# Substitutions in a minibinder against a Paraburkholderia BON domain-containing protein

A tryptophan, with its broad aromatic ring, is the most distinctive residue of the site considered here. It sits in a helix of a BON domain-containing protein from Paraburkholderia, the target of a 71-residue helical minibinder. All structures and binding effects described here are computed estimates and would need confirming by experiment.

Target sequence: MASAAASAAVAPPLERKNWFNDPFFALSHTLPGCPLPLGPLMTRAQMEDDAHYRVERGTTCWLAHKCTKPNSYMYDQPIAEAIRAHFADSRQFDGTSLWITVQRRFVYAEGCAPASFDRQALRQQLEAIPDVEQVFIRVGTGVSAPAPYKTLAAPDRPTGADDAQ

Starting binder: MAKGFTKRQRAILAALLSVAEEFLLDELREQAEEAYEKAPSLLKSAVNNLKKKHPKEYKQFQKYVKKYEKQ

Co-folded model of the target and the binder:
């Protein structure tokens, strides 16, 4: 009876899922030691909060005849496919480990790259993909410093206000 | 694909998709997407299904329709 009534001392692991089936994929993963991004994984509480935000973002342009799809999530798979096609034969990611998440026309590039990697070129290429609304580049230099993006081991880590100096 | 949605039908489709996403109603989402892809005439069956199977969420759907028709 007590085990069914309350488990005040037990804190079960927070379940994280890709609730909205947001695209998440690697552009590269050739730099050892670069931690995998948390990406689209979220708790149920985060999903419920995000659902309201997604609804607010998702329909206005279509109702105003300013876009072609009635919900912003319907853009994400085509955006992901266009990103894959654009970079299909690119060697610009040699020596990097980089992942893409697409969420409601926002594109997140997260991972690790050498200092010589042209992050601004990547931003510009992603911004040019049709229907992309905004791009976030969260790419650390090397693998020795904490990642500038959330991971499963550090799901509350700040993502950094900028790419730092 | 027929893209001839009236203003009210656009609001209904948007509301169905909003409710389906908010409450993770996969069958409703598939029905709404089918109406978008094939014909607005499929919206009525999706709305009736929502009303019968998910009456609480149907109330939220009605609020979204009212909101979206004002735009």
């Amino acid at each position: 009876m007590a085990s069914a009534a309350a488990s005040a001392a037990v804190a079960p692991p927070l379940e994280r899922k890709n609730w909205f089936n947001d695209p998440f994929f690697a552009l590269s993963h050739t730099l050892p030691g670069c931690p995998l991004p948390l990406g689209p994984l979220m708790t149920r509480a985060q999903m419920e909060d995000d659902a309201h935000y997604r609804v607010e973002r998702g329909t206005t342009c279509w109702l105003a005849h300013k876009c072609t799809k009635p919900n912003s999530y319907m853009y994400d798979q085509p955006i992901a496919e266009a990103i894959r096609a654009h970079f299909a034969d690119s060697r610009q990611f040699d020596g990097t480990s980089l992942w893409i998440t697409v969420q409601r026309r926002f594109v997140y590039a997260e991972g690790c790259a050498p200092a010589s990697f042209d992050r601004q070129a990547l931003r510009q290429q992603l911004e040019a993909i049709p229907d992309v609304e905004q791009v976030f580049i969260r790419v650390g230099t090397g693998v020795s410093a904490p990642a500038p993006y959330k991971t499963l081991a550090a799901p509350d880590r700040p993502t950094g206000a900028d790419d730092a100096q | 694909m027929a893209k001839g949605f009236t203003k009210r039908q656009r609001a209904i489709l948007a509301a169905l998709l909003s409710v389906a996403e908010e409450f993770l109603l996969d069958e409703l989402r598939e029905q709404a997407e089918e109406a978008y892809e094939k014909a607005p005439s499929l919206l009525k069956s999706a709305v009736n299904n929502l009303k019968k199977k998910h009456p609480k969420e149907y109330k939220q759907f009605q609020k979204y329709v009212k909101k979206y028709e004002k735009q």

The binder's first helix runs past the target's tryptophan, W62, and on toward target V55 and F20. Its second helix meets target P70 and M74, and its fourth reaches target T59 and L63. Every substitution is made in the binder, and each trial is compared with the parent, the best design so far.

## Trial 1: L13H and Y68L

Binder L13 rests against target W62 and P70, and binder Y68 against target T59 and L63. According to the prediction, L13H with Y68L makes the binder worse at holding the target. No reliable pose emerges, though polar histidine may suit the two rings less well than leucine.

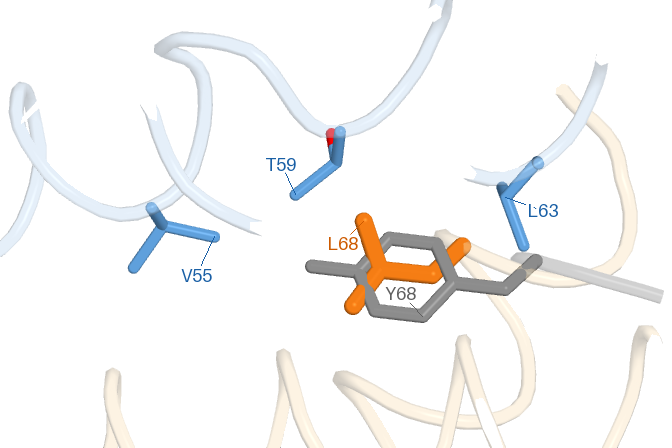
Y68L near target V55, T59 and L63, with the old side chain gray, the new one orange and the target's residues blue. In every panel, a dashed line is a polar contact in that particular model; the description keeps to bonds found in a majority of the models.

## Trial 2: R10M and Y68E

Binder R10 hydrogen-bonds to target H65 and the backbone of W62, while Y68 covers target T59 and L63. R10M with Y68E weakens predicted affinity. The complex is too uncertain to interpret, but methionine's side chain cannot donate arginine's hydrogen bonds.

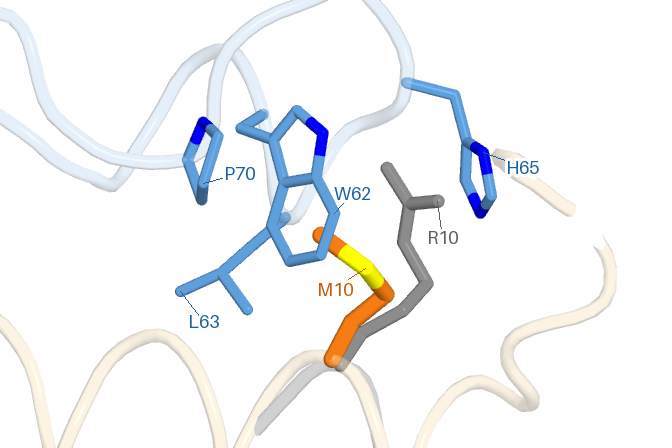
R10M, overlaid on the parent's pose, near target W62, L63 and H65.

## Trial 3: A14M, L17M and L24I

Binder A14 touches target T59, L17 meets target P70, and the loop residue L24 lies against target W19, F20 and M47. Once A14M, L17M and L24I are introduced, the design becomes a weaker binder in the model. Its placement is unresolved, although methionine may crowd the space alanine occupies.

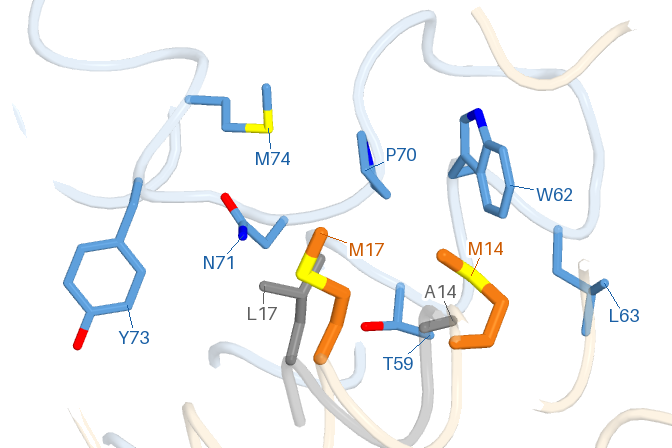
L17M and A14M near target T59, W62 and P70.

## Trial 4: E22D, E33D and Y36R

Binder E22 contacts target H52, and E33 grazes target M74. Binder Y36 lies on target P70 and M74 and hydrogen-bonds to the backbone of T68. The E22D, E33D, Y36R variant is predicted to be less able to bind. No dependable structure results, but losing the aromatic ring is one plausible cost.

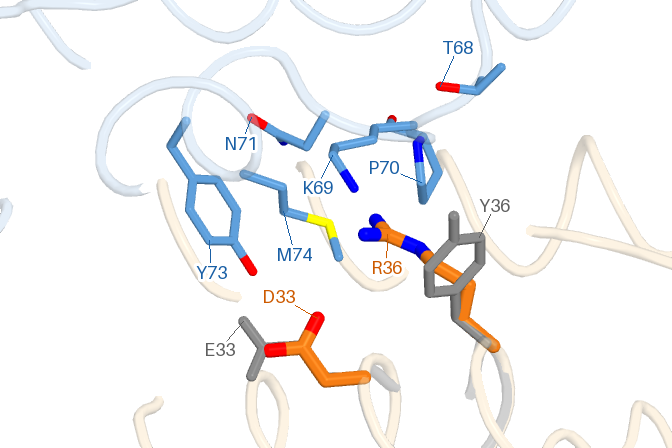
Y36R and E33D, overlaid on the parent's pose, near target T68, P70 and M74.

## Trial 5: Y68K

Binder Y68, in the fourth helix, leans on target T59 and L63. According to the prediction, Y68K makes the binder no better or worse at holding the target. Lysine keeps the L63 contact and hydrogen-bonds to T59, suggesting that a ring is dispensable here. Gains elsewhere, including a salt bridge from binder K67 to target E56, may offset losses at target W62 and P70. The parent is unchanged.

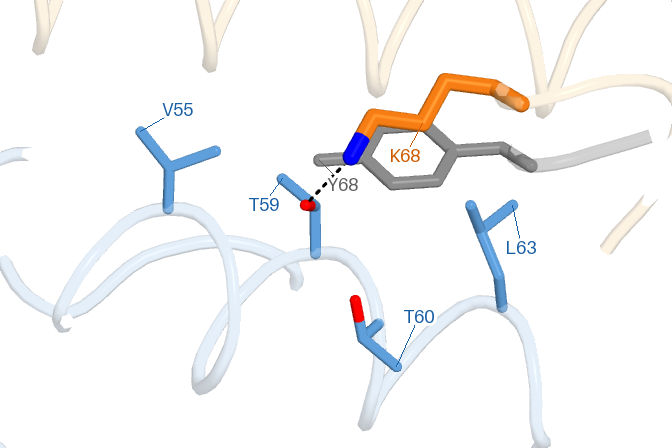
Y68K near target T59, T60 and L63.

## Trial 6: E33M and Y68I

Binder E33 only brushes target M74, whereas Y68 sits against target T59 and L63. E33M with Y68I lowers the computed affinity. Without a trustworthy pose, neither substitution can be singled out.

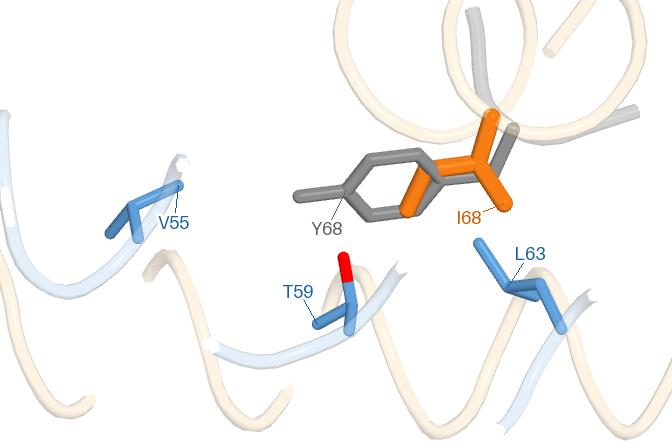
Y68I, overlaid on the parent's pose, near target V55, T59 and L63.

## Trial 7: R10Q, A14P and L24F

Binder R10 engages target W62 and H65, A14 touches target T59, and L24 meets target W19, F20 and M47. With R10Q, A14P and L24F introduced, the design is expected to become a weaker binder. The pose is uncertain, but proline lacks a backbone amide hydrogen and may disrupt the first helix.

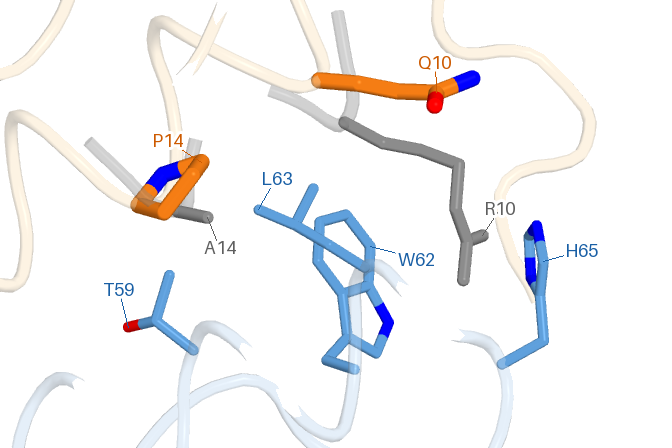
R10Q and A14P near target T59, W62 and H65.

## Trial 8: L24G, Y36E and Y64F

Binder L24 contacts target W19, F20 and M47, Y36 contacts target T68, P70 and M74, and Y64 contacts target V55. The L24G, Y36E, Y64F variant is modelled as less able to bind. It has no settled placement, and the first two substitutions remove nonpolar surface that probably helps seat the binder.

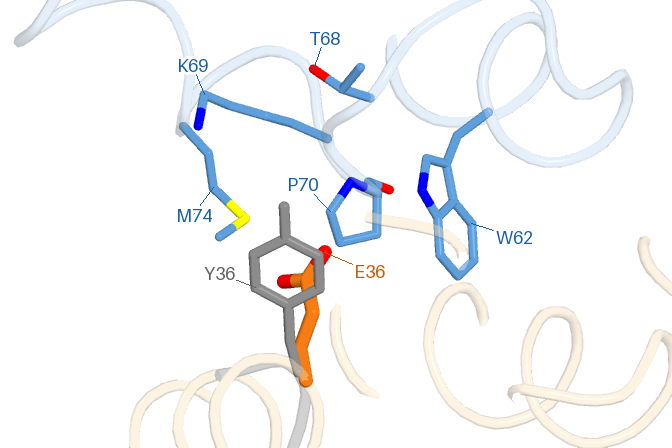
Y36E, overlaid on the parent's pose, near target T68, P70 and M74.

## Trial 9: A11S and L24W

Binder A11 just reaches target L63, and L24 nestles against target W19, F20 and M47. According to the prediction, A11S with L24W makes the binder worse at holding the target. Tryptophan may be too bulky here, though no reliable structure supports that explanation.

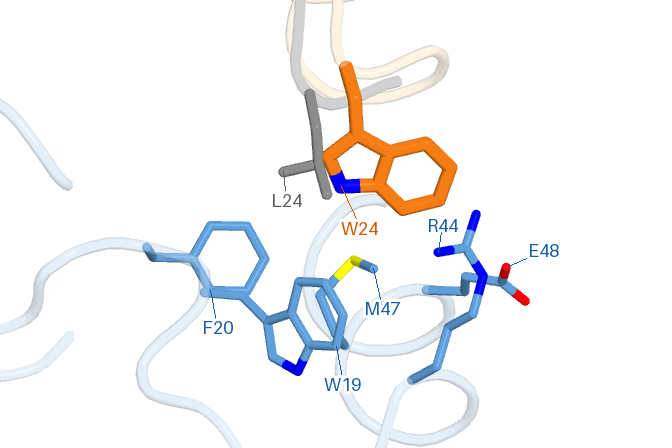
L24W near target W19, F20 and M47.

## Trial 10: R10Q

Binder R10, in the first helix, lies against target W62 and H65 and hydrogen-bonds to both. R10Q alone improves predicted affinity, and the variant becomes the parent.

Glutamine keeps the W62 contact without those hydrogen bonds, and binder L13 loses touch with target P70. Meanwhile, binder E33 gains a hydrogen bond to target N71, and binder E37 reaches target M74. The local contacts do not explain the gain, but a shorter, neutral side chain may let the second helix settle better. In hindsight, A14P or L24F is the likelier burden in trial 7.

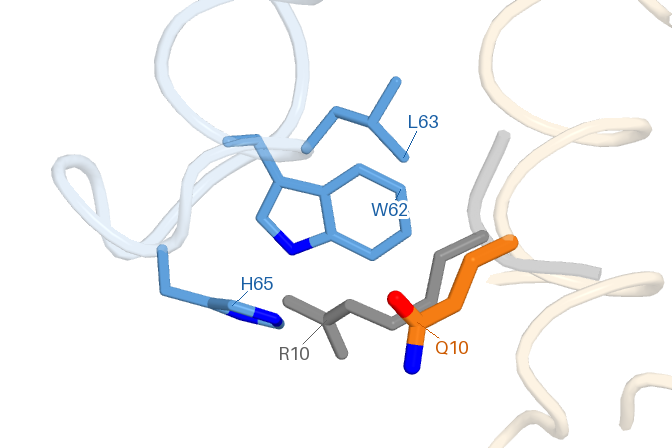
R10Q near target W62, L63 and H65.

## Trial 11: L13F, E37R and Q71D

Binder L13 touches target W62, E37 touches target M74, and the terminal Q71 skims target L63. Once L13F, E37R and Q71D are introduced, predicted binding is neither tighter nor weaker. Phenylalanine spans target W62 and P70, but neither new charged residue holds a steady contact, and binder Y36 loses its hydrogen bond to target T68. These effects may cancel, and the parent stays.

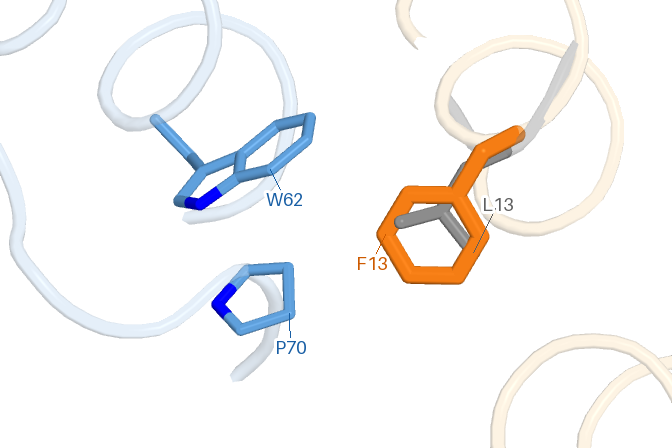
L13F near target W62 and P70.

## Trial 12: Q10L, R29V and E33S

Binder Q10 meets target W62, R29 meets target Y73, and E33 hydrogen-bonds to target N71 while touching M74. The Q10L, R29V, E33S variant is predicted to be far less able to bind. No credible pose remains, and the shorter residues at 29 and 33 may fail to reach the target.

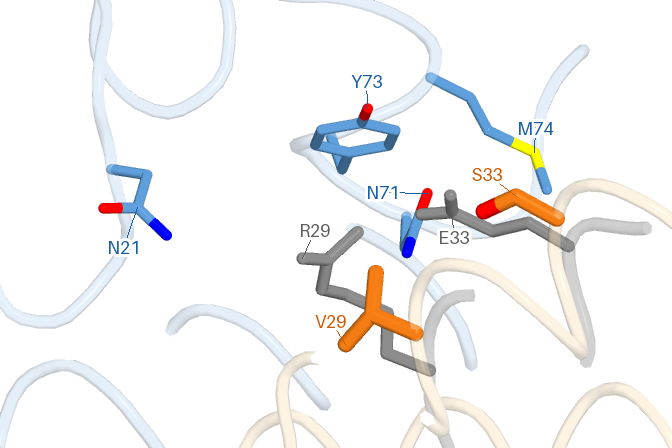
E33S and R29V near target N71, Y73 and M74.

## Trial 13: Y68M

In this parent, binder Y68 rests on target L63. According to the prediction, Y68M leaves the binder's hold about the same. Methionine preserves that contact, suggesting that a long, flexible side chain can stand in for the ring, as lysine does. Tyrosine is retained.

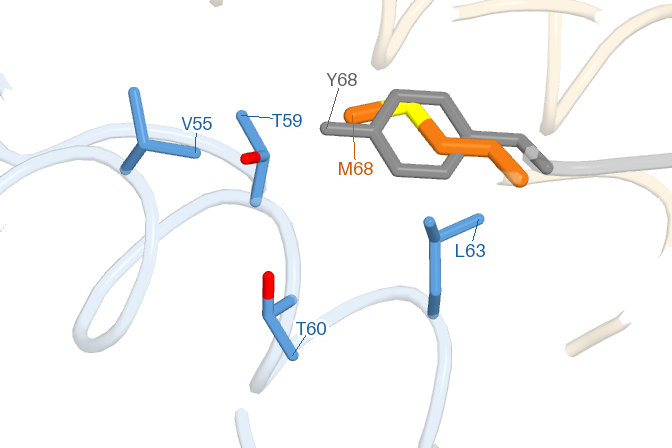
Y68M near target T59, T60 and L63.

## Trial 14: A14L, D26E and E33L

Binder A14 contacts target L63, D26 grazes target N21 and Y73, and E33 engages target N71 and M74. Together, A14L, D26E and E33L sharply weaken predicted affinity. The arrangement is uncertain, but leucine may crowd position 14 and cannot supply the hydrogen bond at 33.

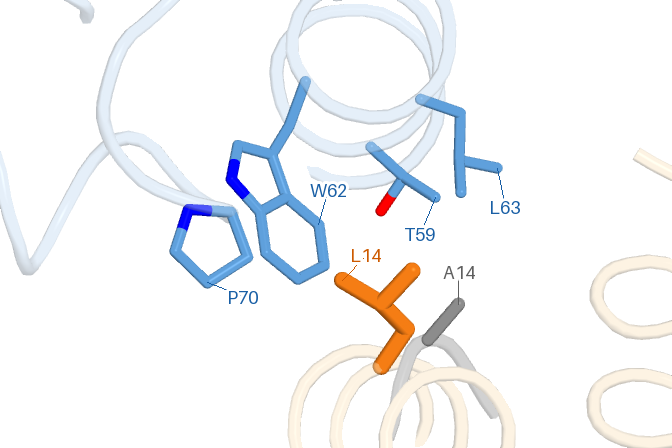
A14L near target T59, W62 and L63.

## Trial 15: A14M, L17H and R29V

Binder A14, L17 and R29 touch target L63, P70 and Y73, respectively. Once A14M, L17H and R29V are introduced, the design becomes a much weaker binder in the model. No pose is dependable. Crowding at 14 is again possible, as is a poor match between histidine and the nonpolar proline.

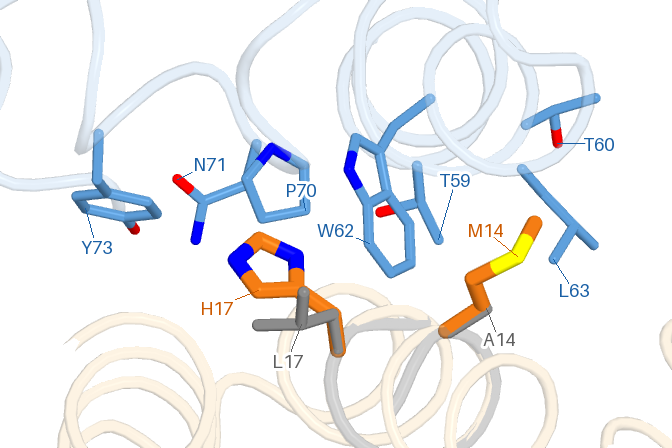
L17H and A14M, overlaid on the parent's pose, near target T59, L63 and P70.

## Trial 16: L17V and E33L

Binder L17 sits against target P70, and E33 hydrogen-bonds to target N71. The L17V, E33L variant is expected to be far less able to bind. Its placement is unclear, but valine shortens the reach toward P70 and leucine removes a hydrogen-bond acceptor, so either could contribute.

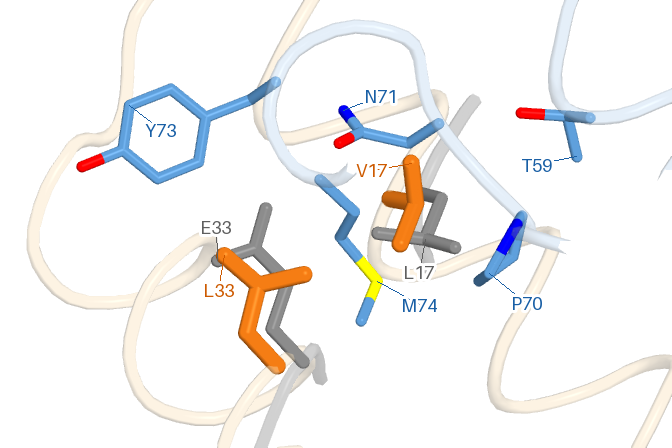
L17V and E33L near target P70, N71 and M74.

## Trial 17: E21L and R29K

Binder E21 lies against target F20 and R54, and R29 against target Y73. According to the prediction, E21L with R29K makes the binder better at holding the target, and both are carried forward.

Leucine keeps the F20 and R54 contacts and adds Y73, which lysine also touches. Binder L13 regains target P70, and binder Y36 reaches target K69. A nonpolar side chain plausibly suits these aromatic neighbours better than a carboxylate, although neither substitution is tested alone.

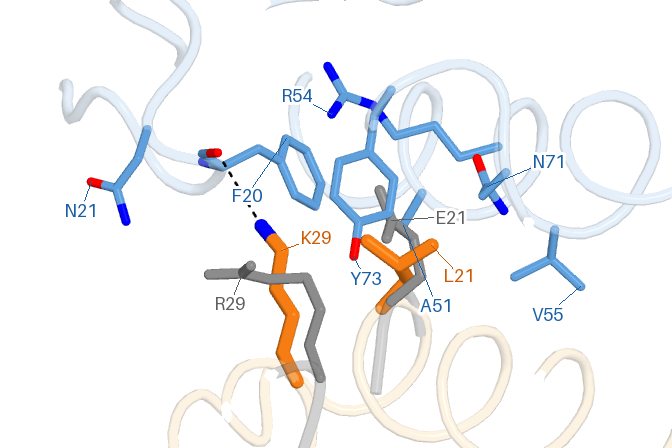
E21L and R29K near target F20, R54 and Y73.

## Trial 18: A11V, S18N and Q71F

Binder A11 brushes target L63, S18 touches target V55, and Q71 contacts target L63. A11V, S18N and Q71F together greatly improve predicted affinity, giving a new parent.

Asparagine keeps V55 and hydrogen-bonds to target T59 and the backbone of E56. Phenylalanine spreads across target T60, L63 and A64, while valine remains marginal. Binder K67 forms a salt bridge with target E56, although binder L21 and L24 lose target F20 and W19, respectively. The new hydrogen bonds and wider nonpolar cover are both plausible causes, and the credit cannot be divided.

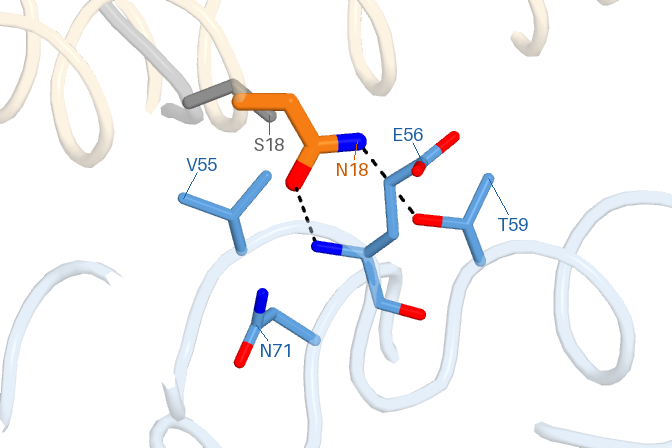
S18N near target V55, E56 and T59.

## Trial 19: L21V

Binder L21 now contacts target R54, V55 and Y73. Once L21V is introduced, the design is modelled as neither a tighter nor a weaker binder. Valine keeps R54 and V55 but loses Y73, perhaps offset by binder E22 reaching target V55. Leucine is retained.

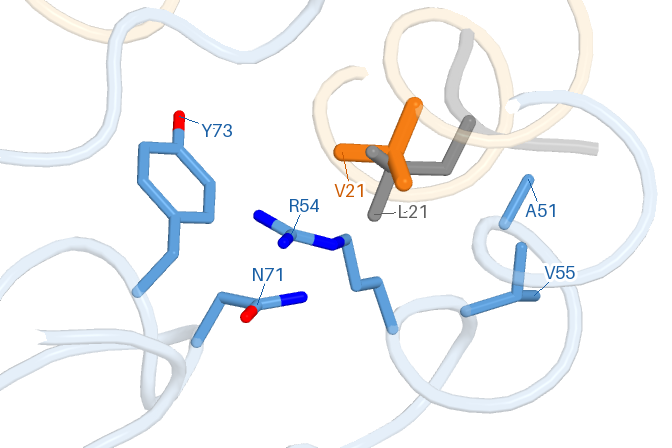
L21V near target R54, V55 and Y73.

## The resulting design

The best design comes from trial 18 and carries R10Q, A11V, S18N, E21L, R29K and Q71F. It is predicted to bind far better than the starting design, with a confidently modelled interface.

Final binder: MAKGFTKRQQVILAALLNVALEFLLDELKEQAEEAYEKAPSLLKSAVNNLKKKHPKEYKQFQKYVKKYEKF

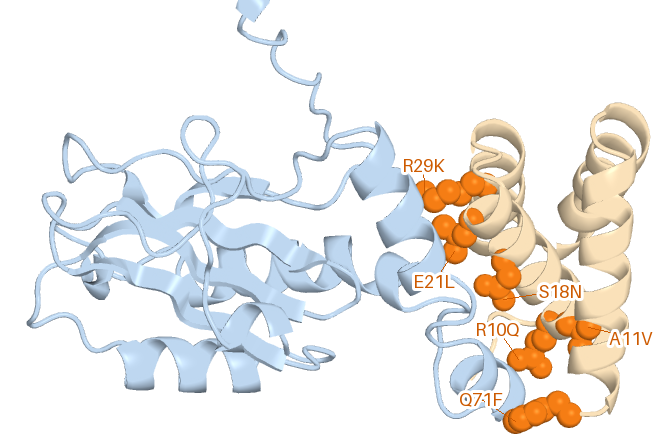
The whole final complex, with the target pale blue, the binder pale orange and side chains that differ from the start as orange spheres.

## What the target asks of a binder

The predictions favor nonpolar cover of target W62 and P70 by binder L13, L17 and Y36, with a compact nonpolar residue at binder 21 beside target R54 and V55. They favor glutamine over arginine at 10, where the final model shows hydrogen bonds to target H65 and the W62 backbone. The best design also places an amide at 18 between target E56 and T59, a lysine at 67 opposite E56, and an aromatic ring at 71 over target T60, L63 and A64. Binder K29 and E33 engage target Y73, and position 68 tolerates tyrosine, lysine or methionine.

The predictions argue against bulk or proline at 14, charge in place of Y36, and replacement of L17, L24 or E33. These cautions remain tentative, because each such substitution is tested only alongside others.